User: How does a small helical binder grip a bacterial ferredoxin at a site that mixes acidic side chains, exposed backbone and nonpolar patches?

Target: MAFVVTDNCIKCKYTDCVEVCPVDCFHEGPNFLAIDPDECIDCTLCEPECPAKAIYPEDDVPAGQEAFVALNAELAKGWPVLTERKDAPADAAEWDGKPGKLPLLQR

Starting binder: QLLNEEEMDEDEMEYMVEEFSKLDPEIGSSIEIYFEAMRKARGDKERYRRIFRKMMRVIERFLARQ

The predicted pose of the binder on its target:
Amino acid sequence: MAFVVTDNCIKCKYTDCVEVCPVDCFHEGPNFLAIDPDECIDCTLCEPECPAKAIYPEDDVPAGQEAFVALNAELAKGWPVLTERKDAPADAAEWDGKPGKLPLLQR
Amino acid sequence: QLLNEEEMDEDEMEYMVEEFSKLDPEIGSSIEIYFEAMRKARGDKERYRRIFRKMMRVIERFLARQ
């Protein structure tokens, strides 16, 4: 069982979760983070750290966001690993809490 | 009580898990997760030290809330 990064991370990308991941399973895209489900050890440490509350167990993702499970697995394969926190985009707070951001995802 | 960036031995790890579990079983469980990751990283000093630093950040936040 793995954790999954969901819609609210898009355009926020706070990266606080990266600071606590013991296996460095977060992979960085232009405006999103993806968890590699093959690397994730289901430790739960990252979930409370996300200011955007975007991280969920894969069997508990918000209704309507189930596509993020497969999307995390796909994106993590092509994106470089992120091992340390970095500053969020300057407009992260503007986007935080806005629904339906999947069309804005940058691959 | 001896916390440093060099490899911790098993007695040190066991002591920390035991002492923090007395304060909160959840923090003790978190520390054990980091120690298992550190054991697997013993051949990679940079990864070992990175995991150690992550663990210490979690511990520091826990202690700030006590």
């Amino acid at each position: 069982m793995a954790f999954v990064v969901t819609d609210n991370c898009i355009k926020c990308k706070y990266t606080d979760c990266v600071e606590v991941c013991p296996v460095d399973c977060f992979h960085e895209g232009p405006n999103f983070l993806a968890i590699d489900p093959d690397e994730c050890i289901d430790c739960t440490l990252c979930e409370p750290e996300c200011p955007a509350k975007a991280i969920y167990p894969e069997d508990d993702v918000p209704a309507g966001q189930e596509a993020f499970v497969a999307l995390n697995a796909e994106l993590a394969k092509g994106w470089p690993v992120l091992t340390e926190r970095k500053d969020a985009p300057a407009d992260a707070a503007e986007w935080d809490g806005k629904p339906g951001k999947l069309p804005l995802l940058q691959r | 009580q001896l916390l440093n960036e060099e490899e911790m031995d098993e007695d040190e790890m066991e002591y920390m898990v035991e002492e923090f579990s007395k304060l909160d079983p959840e923090i003790g469980s978190s520390i054990e997760i980091y120690f298992e990751a550190m054991r697997k990283a013993r051949g990679d000093k940079e990864r070992y030290r990175r995991i150690f630093r992550k663990m210490m950040r979690v511990i520091e936040r826990f202690l700030a809330r006590q």

Model: It has to complement charge and shape together, replacing the water it strips from polar groups with new partners. All structures and outcomes here are computer predictions, with nothing measured at the bench.

User: Each round makes swaps in the binder and is compared with the reference, the best design so far. What about aspartate in place of Ile51 and isoleucine in place of Arg53?

Model: Ile51 grazes the target's Pro22, and Arg53 forms a salt bridge with its Glu84. The modelled interface deteriorates sharply, leaving no reliable pose. Trading a positive charge for a negative one near an acidic surface may be responsible.

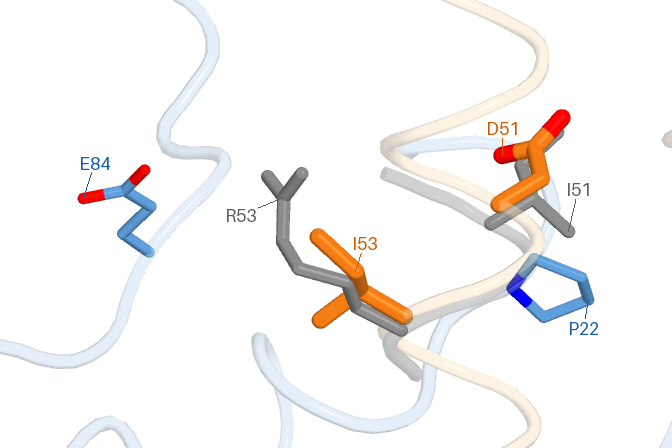
Swaps at binder positions 51 and 53 near target Pro22 and Glu84, with old side chains gray, new ones orange and target residues blue. These views use one predicted model apiece and draw its polar contacts as dashes; only those that persist from model to model count as bonds in the text.

User: And tryptophan in place of Lys54?

Model: Lys54 hydrogen-bonds to the backbone of target Val18 and Cys21, lies against Glu19 and pairs with Asp24. This variant ranks far lower and cannot be placed with confidence. A bulky neutral ring probably cannot replace a compact charged tip among those oxygens.

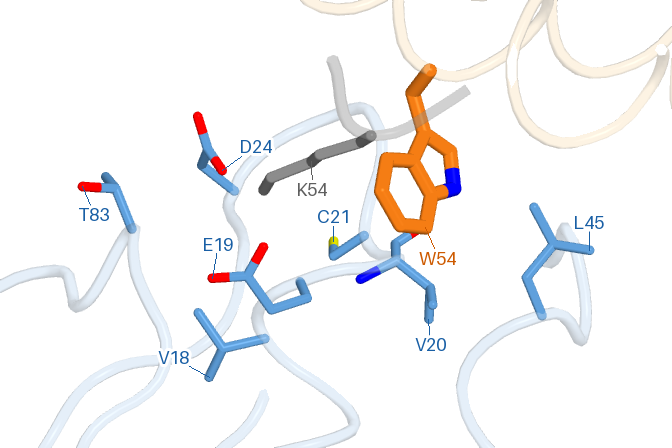
Tryptophan in place of Lys54, with target Val18, Cys21 and Asp24.

User: Alanine in place of Arg50, with asparagine in place of Lys54?

Model: Arg50 shares target Asp24 with Lys54 and rests on Thr83. The design ranks much lower, with no dependable arrangement. Neither replacement is charged, which presumably leaves Asp24 without a partner.

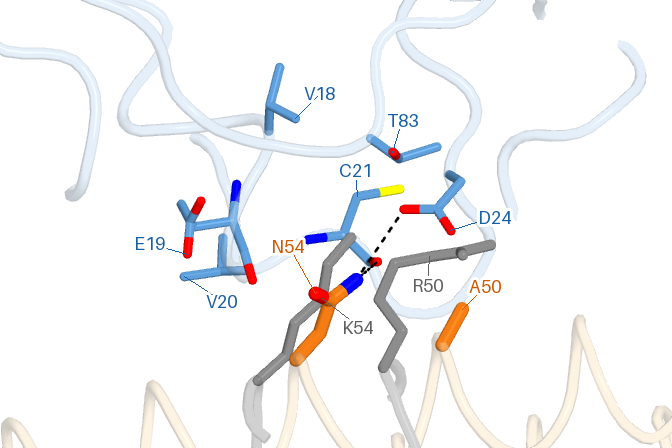
Swaps at binder positions 50 and 54, near target Asp24 and Thr83.

User: What does valine in place of Arg57 do?

Model: Arg57 packs against target Glu19 and forms a salt bridge with it. The modelled interface improves greatly, making this the reference. Val57 keeps the packing, while binder Arg61 picks up the bridge and Lys54 gains contact with target Val20. The smaller side chain may let its neighbours settle.

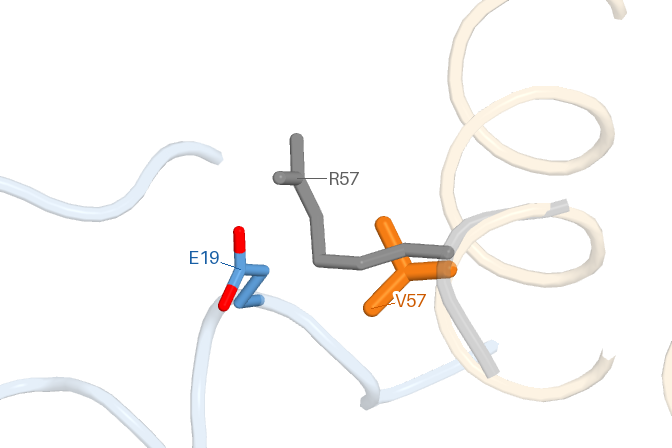
Valine in place of Arg57, beside target Glu19.

User: Take phenylalanine in place of Ile33, arginine in place of both Tyr34 and Lys54, and glutamate in place of Arg53.

Model: Ile33 touches target Pro22 and Cys43, while Tyr34 hydrogen-bonds to the Val20 backbone and covers Pro22 and Leu45. Arg53 pairs with Glu84, and Lys54 now also bonds to the Thr83 backbone. The result ranks far lower, lacking a credible pose. Both nonpolar fit and charge pairing are probably disturbed.

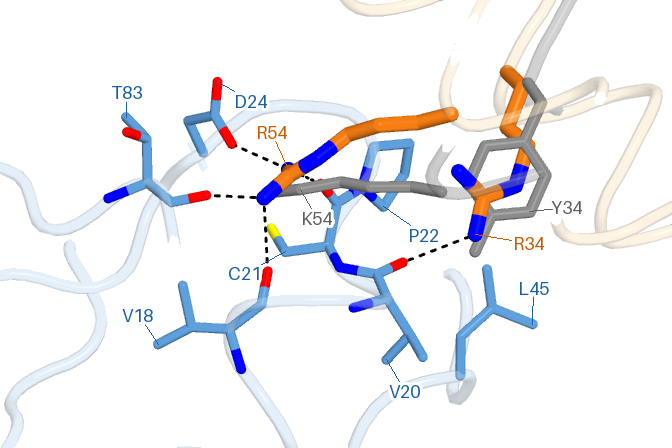
Arginines in place of Tyr34 and Lys54, with target Val20, Pro22 and Asp24.

User: Suppose we put arginine in place of Tyr34, Ile51 and Lys54, and proline in place of Arg53?

Model: Tyr34 and, lightly, Ile51 meet target Pro22; Arg53 and Lys54 pair with Glu84 and Asp24. The modelled interface deteriorates severely, and no clear pose emerges. Proline could distort the helix, though the other swaps may contribute.

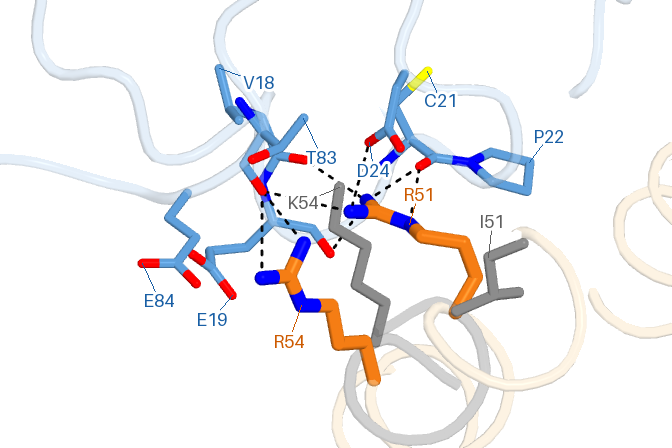
Arginines in place of Ile51 and Lys54, near target Pro22 and Asp24.

User: Glutamine in place of Arg50 and tyrosine in place of Arg61?

Model: Arg50 bridges to target Asp24, and Arg61 to Glu19 and Glu49. This pair ranks far lower, with the binder's position uncertain. Losing charge pairing at both ends of the site is a plausible cause.

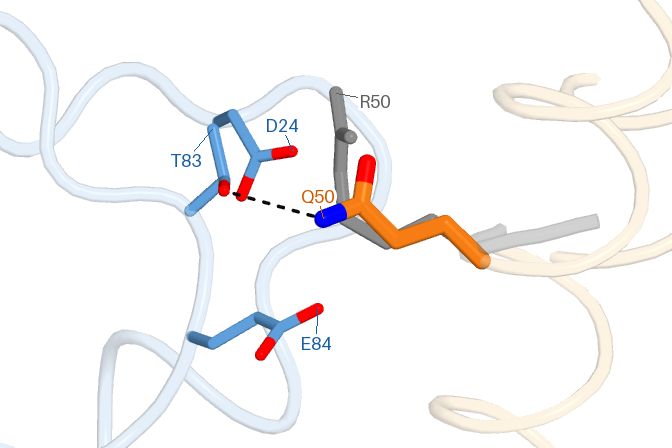
Glutamine in place of Arg50, with target Asp24, Thr83 and Glu84.

User: How about valine in place of Ala37 and lysine in place of Arg61?

Model: Ala37 only brushes target Pro22, while Arg61 pairs with Glu19 and Glu49. The design ranks higher and becomes the reference. Val37 packs against Pro22 and Val23; Lys61 keeps only the Glu49 bridge, and Lys54 loses its Val20 contact. Fuller nonpolar packing may outweigh those losses, but neither swap is isolated.

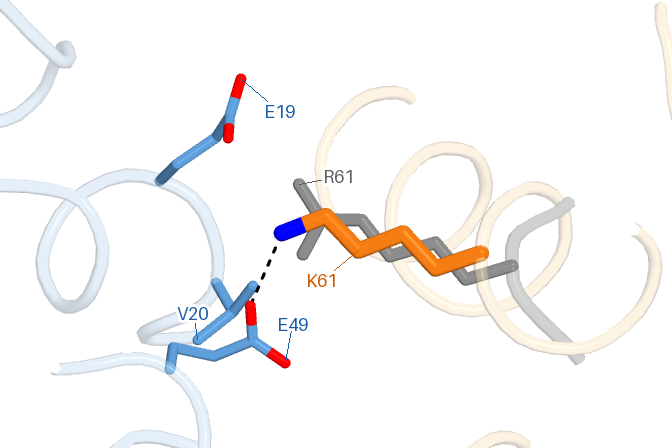
Lysine in place of Arg61, near target Glu19 and Glu49.

User: Consider methionine in place of Ser30, isoleucine in place of Val37, lysine in place of Arg47 and histidine in place of Arg53.

Model: Val37 sits on target Pro22 and Val23, which Arg47 skims; Ser30 grazes Leu45, and Arg53 here grazes Glu84. The modelled interface deteriorates. Met30 packs against Leu45, but Ile37 keeps only Val23, Lys47 has no stable partner and His53 just reaches Glu19. A poorer fit over Pro22 could contribute.

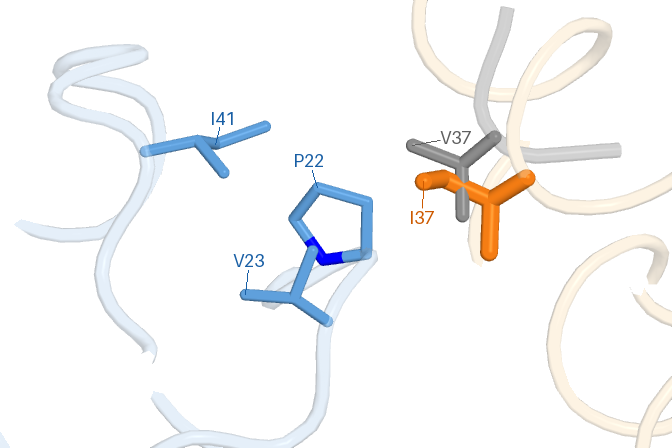
Isoleucine in place of Val37, with target Pro22 and Val23.

User: What of tryptophan in place of Arg47, lysine in place of Arg50, valine in place of Ile51 and arginine in place of Lys54?

Model: Arg47 and Ile51 skim target Pro22, while Arg50 and Lys54 share Asp24 and Thr83. The variant ranks lower. Trp47 hydrogen-bonds to the Pro22 backbone, Val51 packs on that residue and both Asp24 bridges survive. However, Lys50 loses Thr83, Arg54 lacks the Val18 backbone bond and Val37 loses Val23. Side-chain shape seems to matter alongside charge.

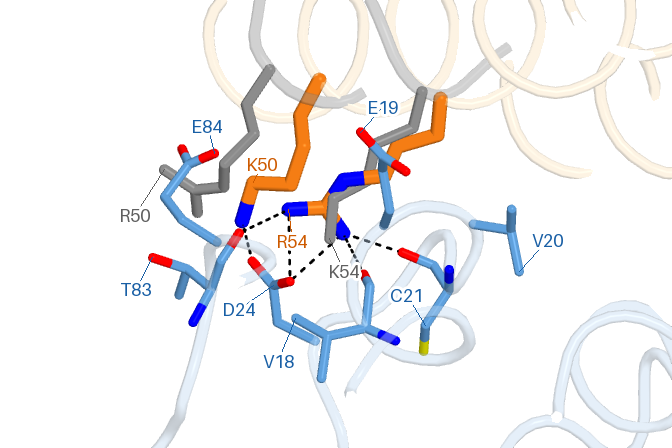
Lysine in place of Arg50 and arginine in place of Lys54, near target Val18, Asp24 and Thr83.

User: Histidine in place of Glu7?

Model: Glu7 lies in a binder loop, without lasting target contact. The ranking is essentially unchanged, and the reference stays. His7 finds no partner either, probably being too far away.

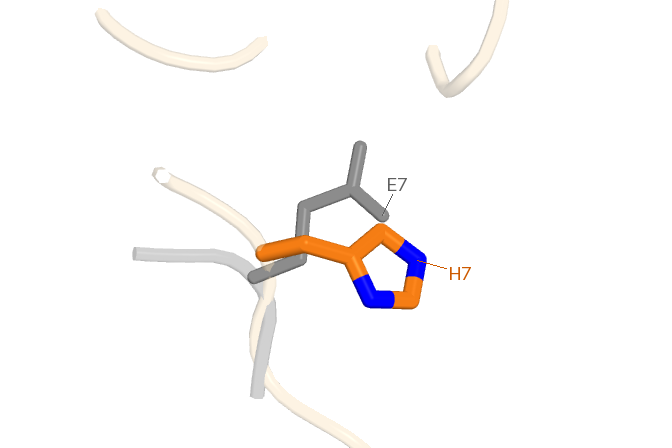
Histidine in place of Glu7, with no target residue close enough to draw.

User: Now tryptophan in place of Ile33, methionine in place of Arg47, glutamate in place of Arg50 and leucine in place of Val57?

Model: Ile33 rests on target Cys43 and Val57 on Glu19; Arg47 brushes Pro22 and Val23, and Arg50 pairs with Asp24. The modelled interface deteriorates drastically, giving no trustworthy pose. Crowding near Cys43 and repulsion from Asp24 are both possible.

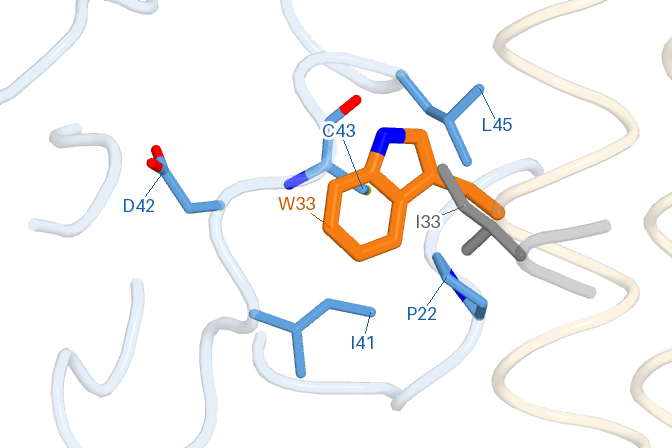
Tryptophan in place of Ile33, near target Pro22, Cys43 and Leu45.

User: And asparagine in place of Gln1, alanine in place of Ser29 and Arg65, and glutamate in place of Ser30?

Model: Only Ser30 reaches the target, lightly, at Leu45. This combination ranks higher and is carried forward as the reference. Glu30 packs against Leu45, while the others still make no steady contact. That packing or better helix formation might help, but the credit cannot be divided.

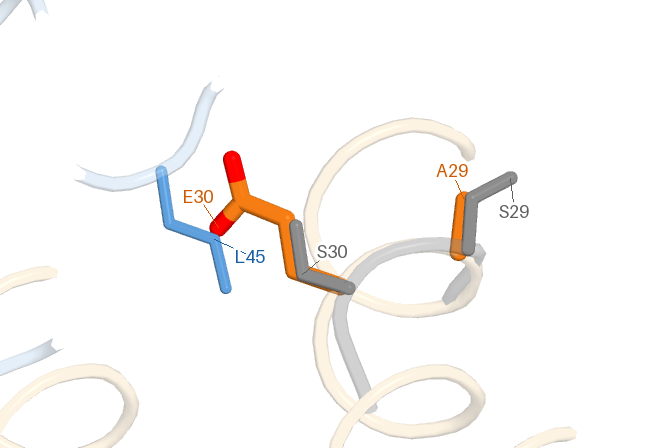
Alanine in place of Ser29 and glutamate in place of Ser30, near target Leu45.

User: Lysine in place of Glu30 and Arg53, glutamate in place of Arg50, and isoleucine in place of Val57?

Model: Glu30 and Val57 pack against target Leu45 and Glu19, while Arg50 and Arg53 bridge to Asp24 and Glu84. The design ranks lower. Lys30 and Ile57 preserve the packing, and Ile33 gains Leu45, but Glu50 and Lys53 have no stable target contact. The missing salt bridges are the likely cost.

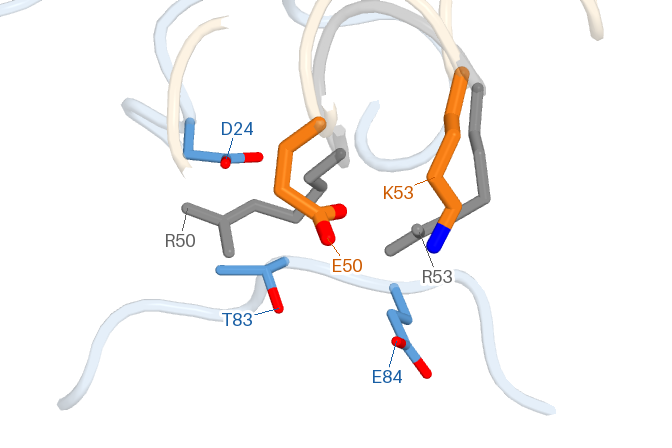
Swaps at binder positions 50 and 53, with target Asp24, Thr83 and Glu84.

User: What happens with tyrosine in place of Glu30?

Model: Glu30 lies against target Leu45. The modelled interface holds about level, so the reference stands. Tyr30 packs there too, and binder Val58 gains contact with Leu45. The position apparently does not depend on a negative charge.

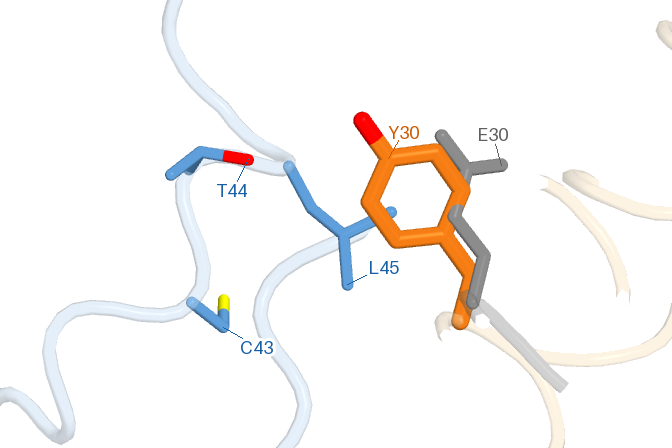
Tyrosine in place of Glu30, near target Cys43 and Leu45.

User: Valine in place of Ile33?

Model: Ile33 packs against target Cys43. The variant ranks about the same and is not kept. Val33 only grazes Pro22, Ile41, Cys43 and Leu45, suggesting that close packing here is not essential.

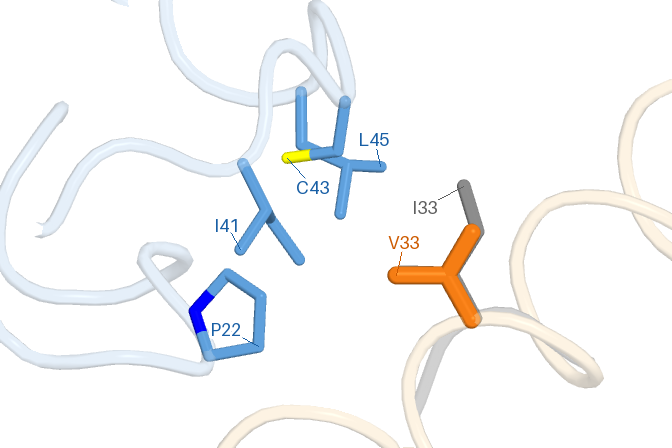
Valine in place of Ile33, among target Pro22, Ile41, Cys43 and Leu45.

User: Leucine in place of Arg50, together with arginine in place of Lys54?

Model: Both original residues pair with target Asp24, and Lys54 also bonds to the Val18, Cys21 and Thr83 backbone. The design ranks far lower, without a convincing pose. Arginine at 54 retains a pose in the earlier round with lysine at 50, so losing that neighbouring charge may compound an imperfect fit.

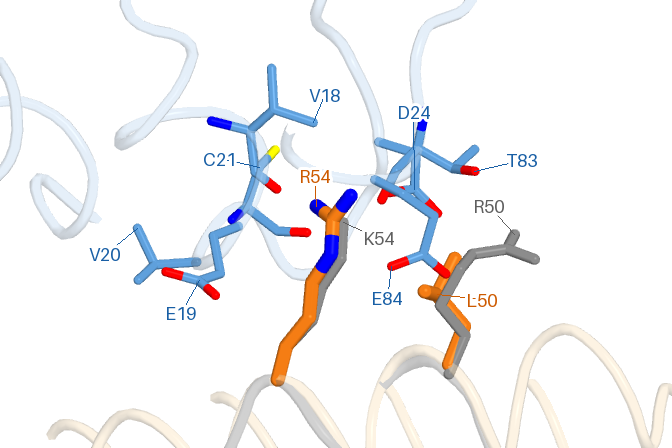
Swaps at binder positions 50 and 54, laid onto the reference pose near target Asp24 and Thr83.

User: What about arginine in place of Ile33, serine in place of Tyr34, methionine in place of Ile51 and glycine in place of Lys54?

Model: Ile33, Tyr34 and, faintly, Ile51 cover the target patch around Cys43, Leu45 and Pro22, while Lys54 engages backbone oxygens and Asp24. The modelled interface deteriorates steeply, and the placement becomes unreliable. Serine and glycine are probably too small to replace the ring and the charged tip.

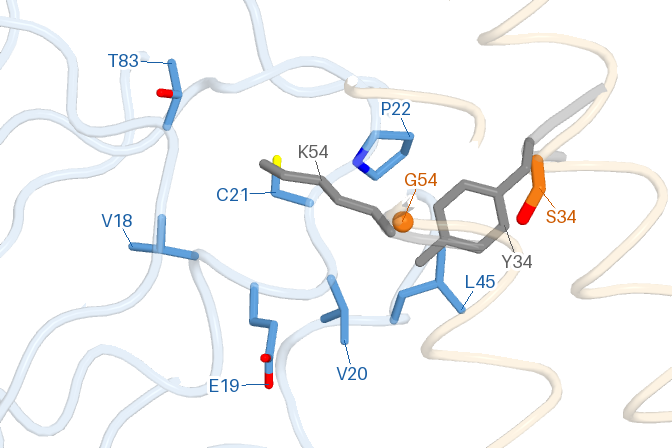
Serine in place of Tyr34 and glycine in place of Lys54, laid onto the reference pose near target Val20, Pro22 and Leu45.

User: Asparagine in place of Val37 and isoleucine in place of Arg53?

Model: Val37 packs against target Pro22 and Val23, and Arg53 pairs with Glu84. This ranks lower. Asn37 keeps only Pro22, and Ile53 has no steady partner. Either loss could account for the drop.

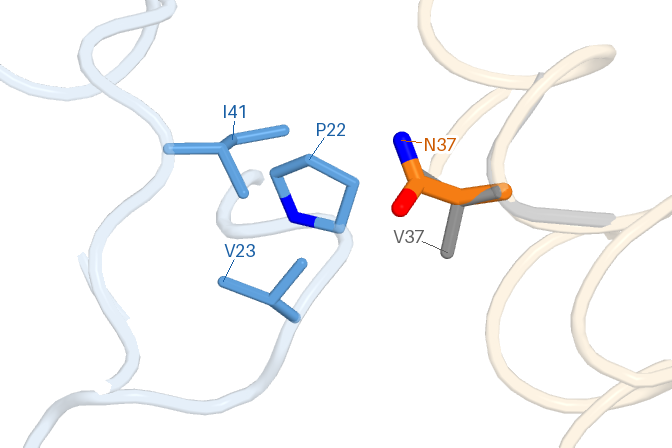
Asparagine in place of Val37, with target Pro22, Val23 and Ile41.

User: Which design ranks highest overall?

Model: The reference carrying Asn1, Ala29, Glu30, Val37, Val57, Lys61 and Ala65. It ranks far higher than the start, with a confidently predicted interface.

Final binder: NLLNEEEMDEDEMEYMVEEFSKLDPEIGAEIEIYFEVMRKARGDKERYRRIFRKMMVVIEKFLAAQ

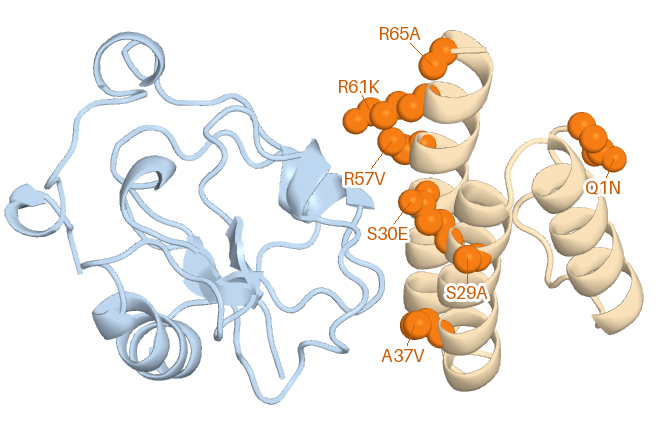
The final complex, with the target pale blue, the binder pale orange and side chains that differ from the start as orange spheres.

User: So what does this target want from a binder?

Model: The predictions favor positive charges on the binder's third helix. Lys54 meets target Asp24 and the backbone of Val18, Cys21 and Thr83, while Arg50, Arg53 and Lys61 pair with Asp24, Glu84 and Glu49. Every variant altering position 50, 53 or 54 ranks lower, though only tryptophan at 54 is tested alone. More charge is not always favored: valine at 57, against target Glu19, ranks far higher than arginine.

They also favor covering the nonpolar patch, with binder Tyr34 over target Pro22 and Leu45 and bonded to the Val20 backbone, Val37 on Pro22 and Val23, and Val58 on Val20. Binder position 33 accepts isoleucine or valine, and position 30 glutamate or tyrosine. The predictions discourage bulky rings at 54 and, less certainly because the swaps come in groups, neutral or acidic residues facing Asp24, large side chains at 33 and losing the tyrosine at 34.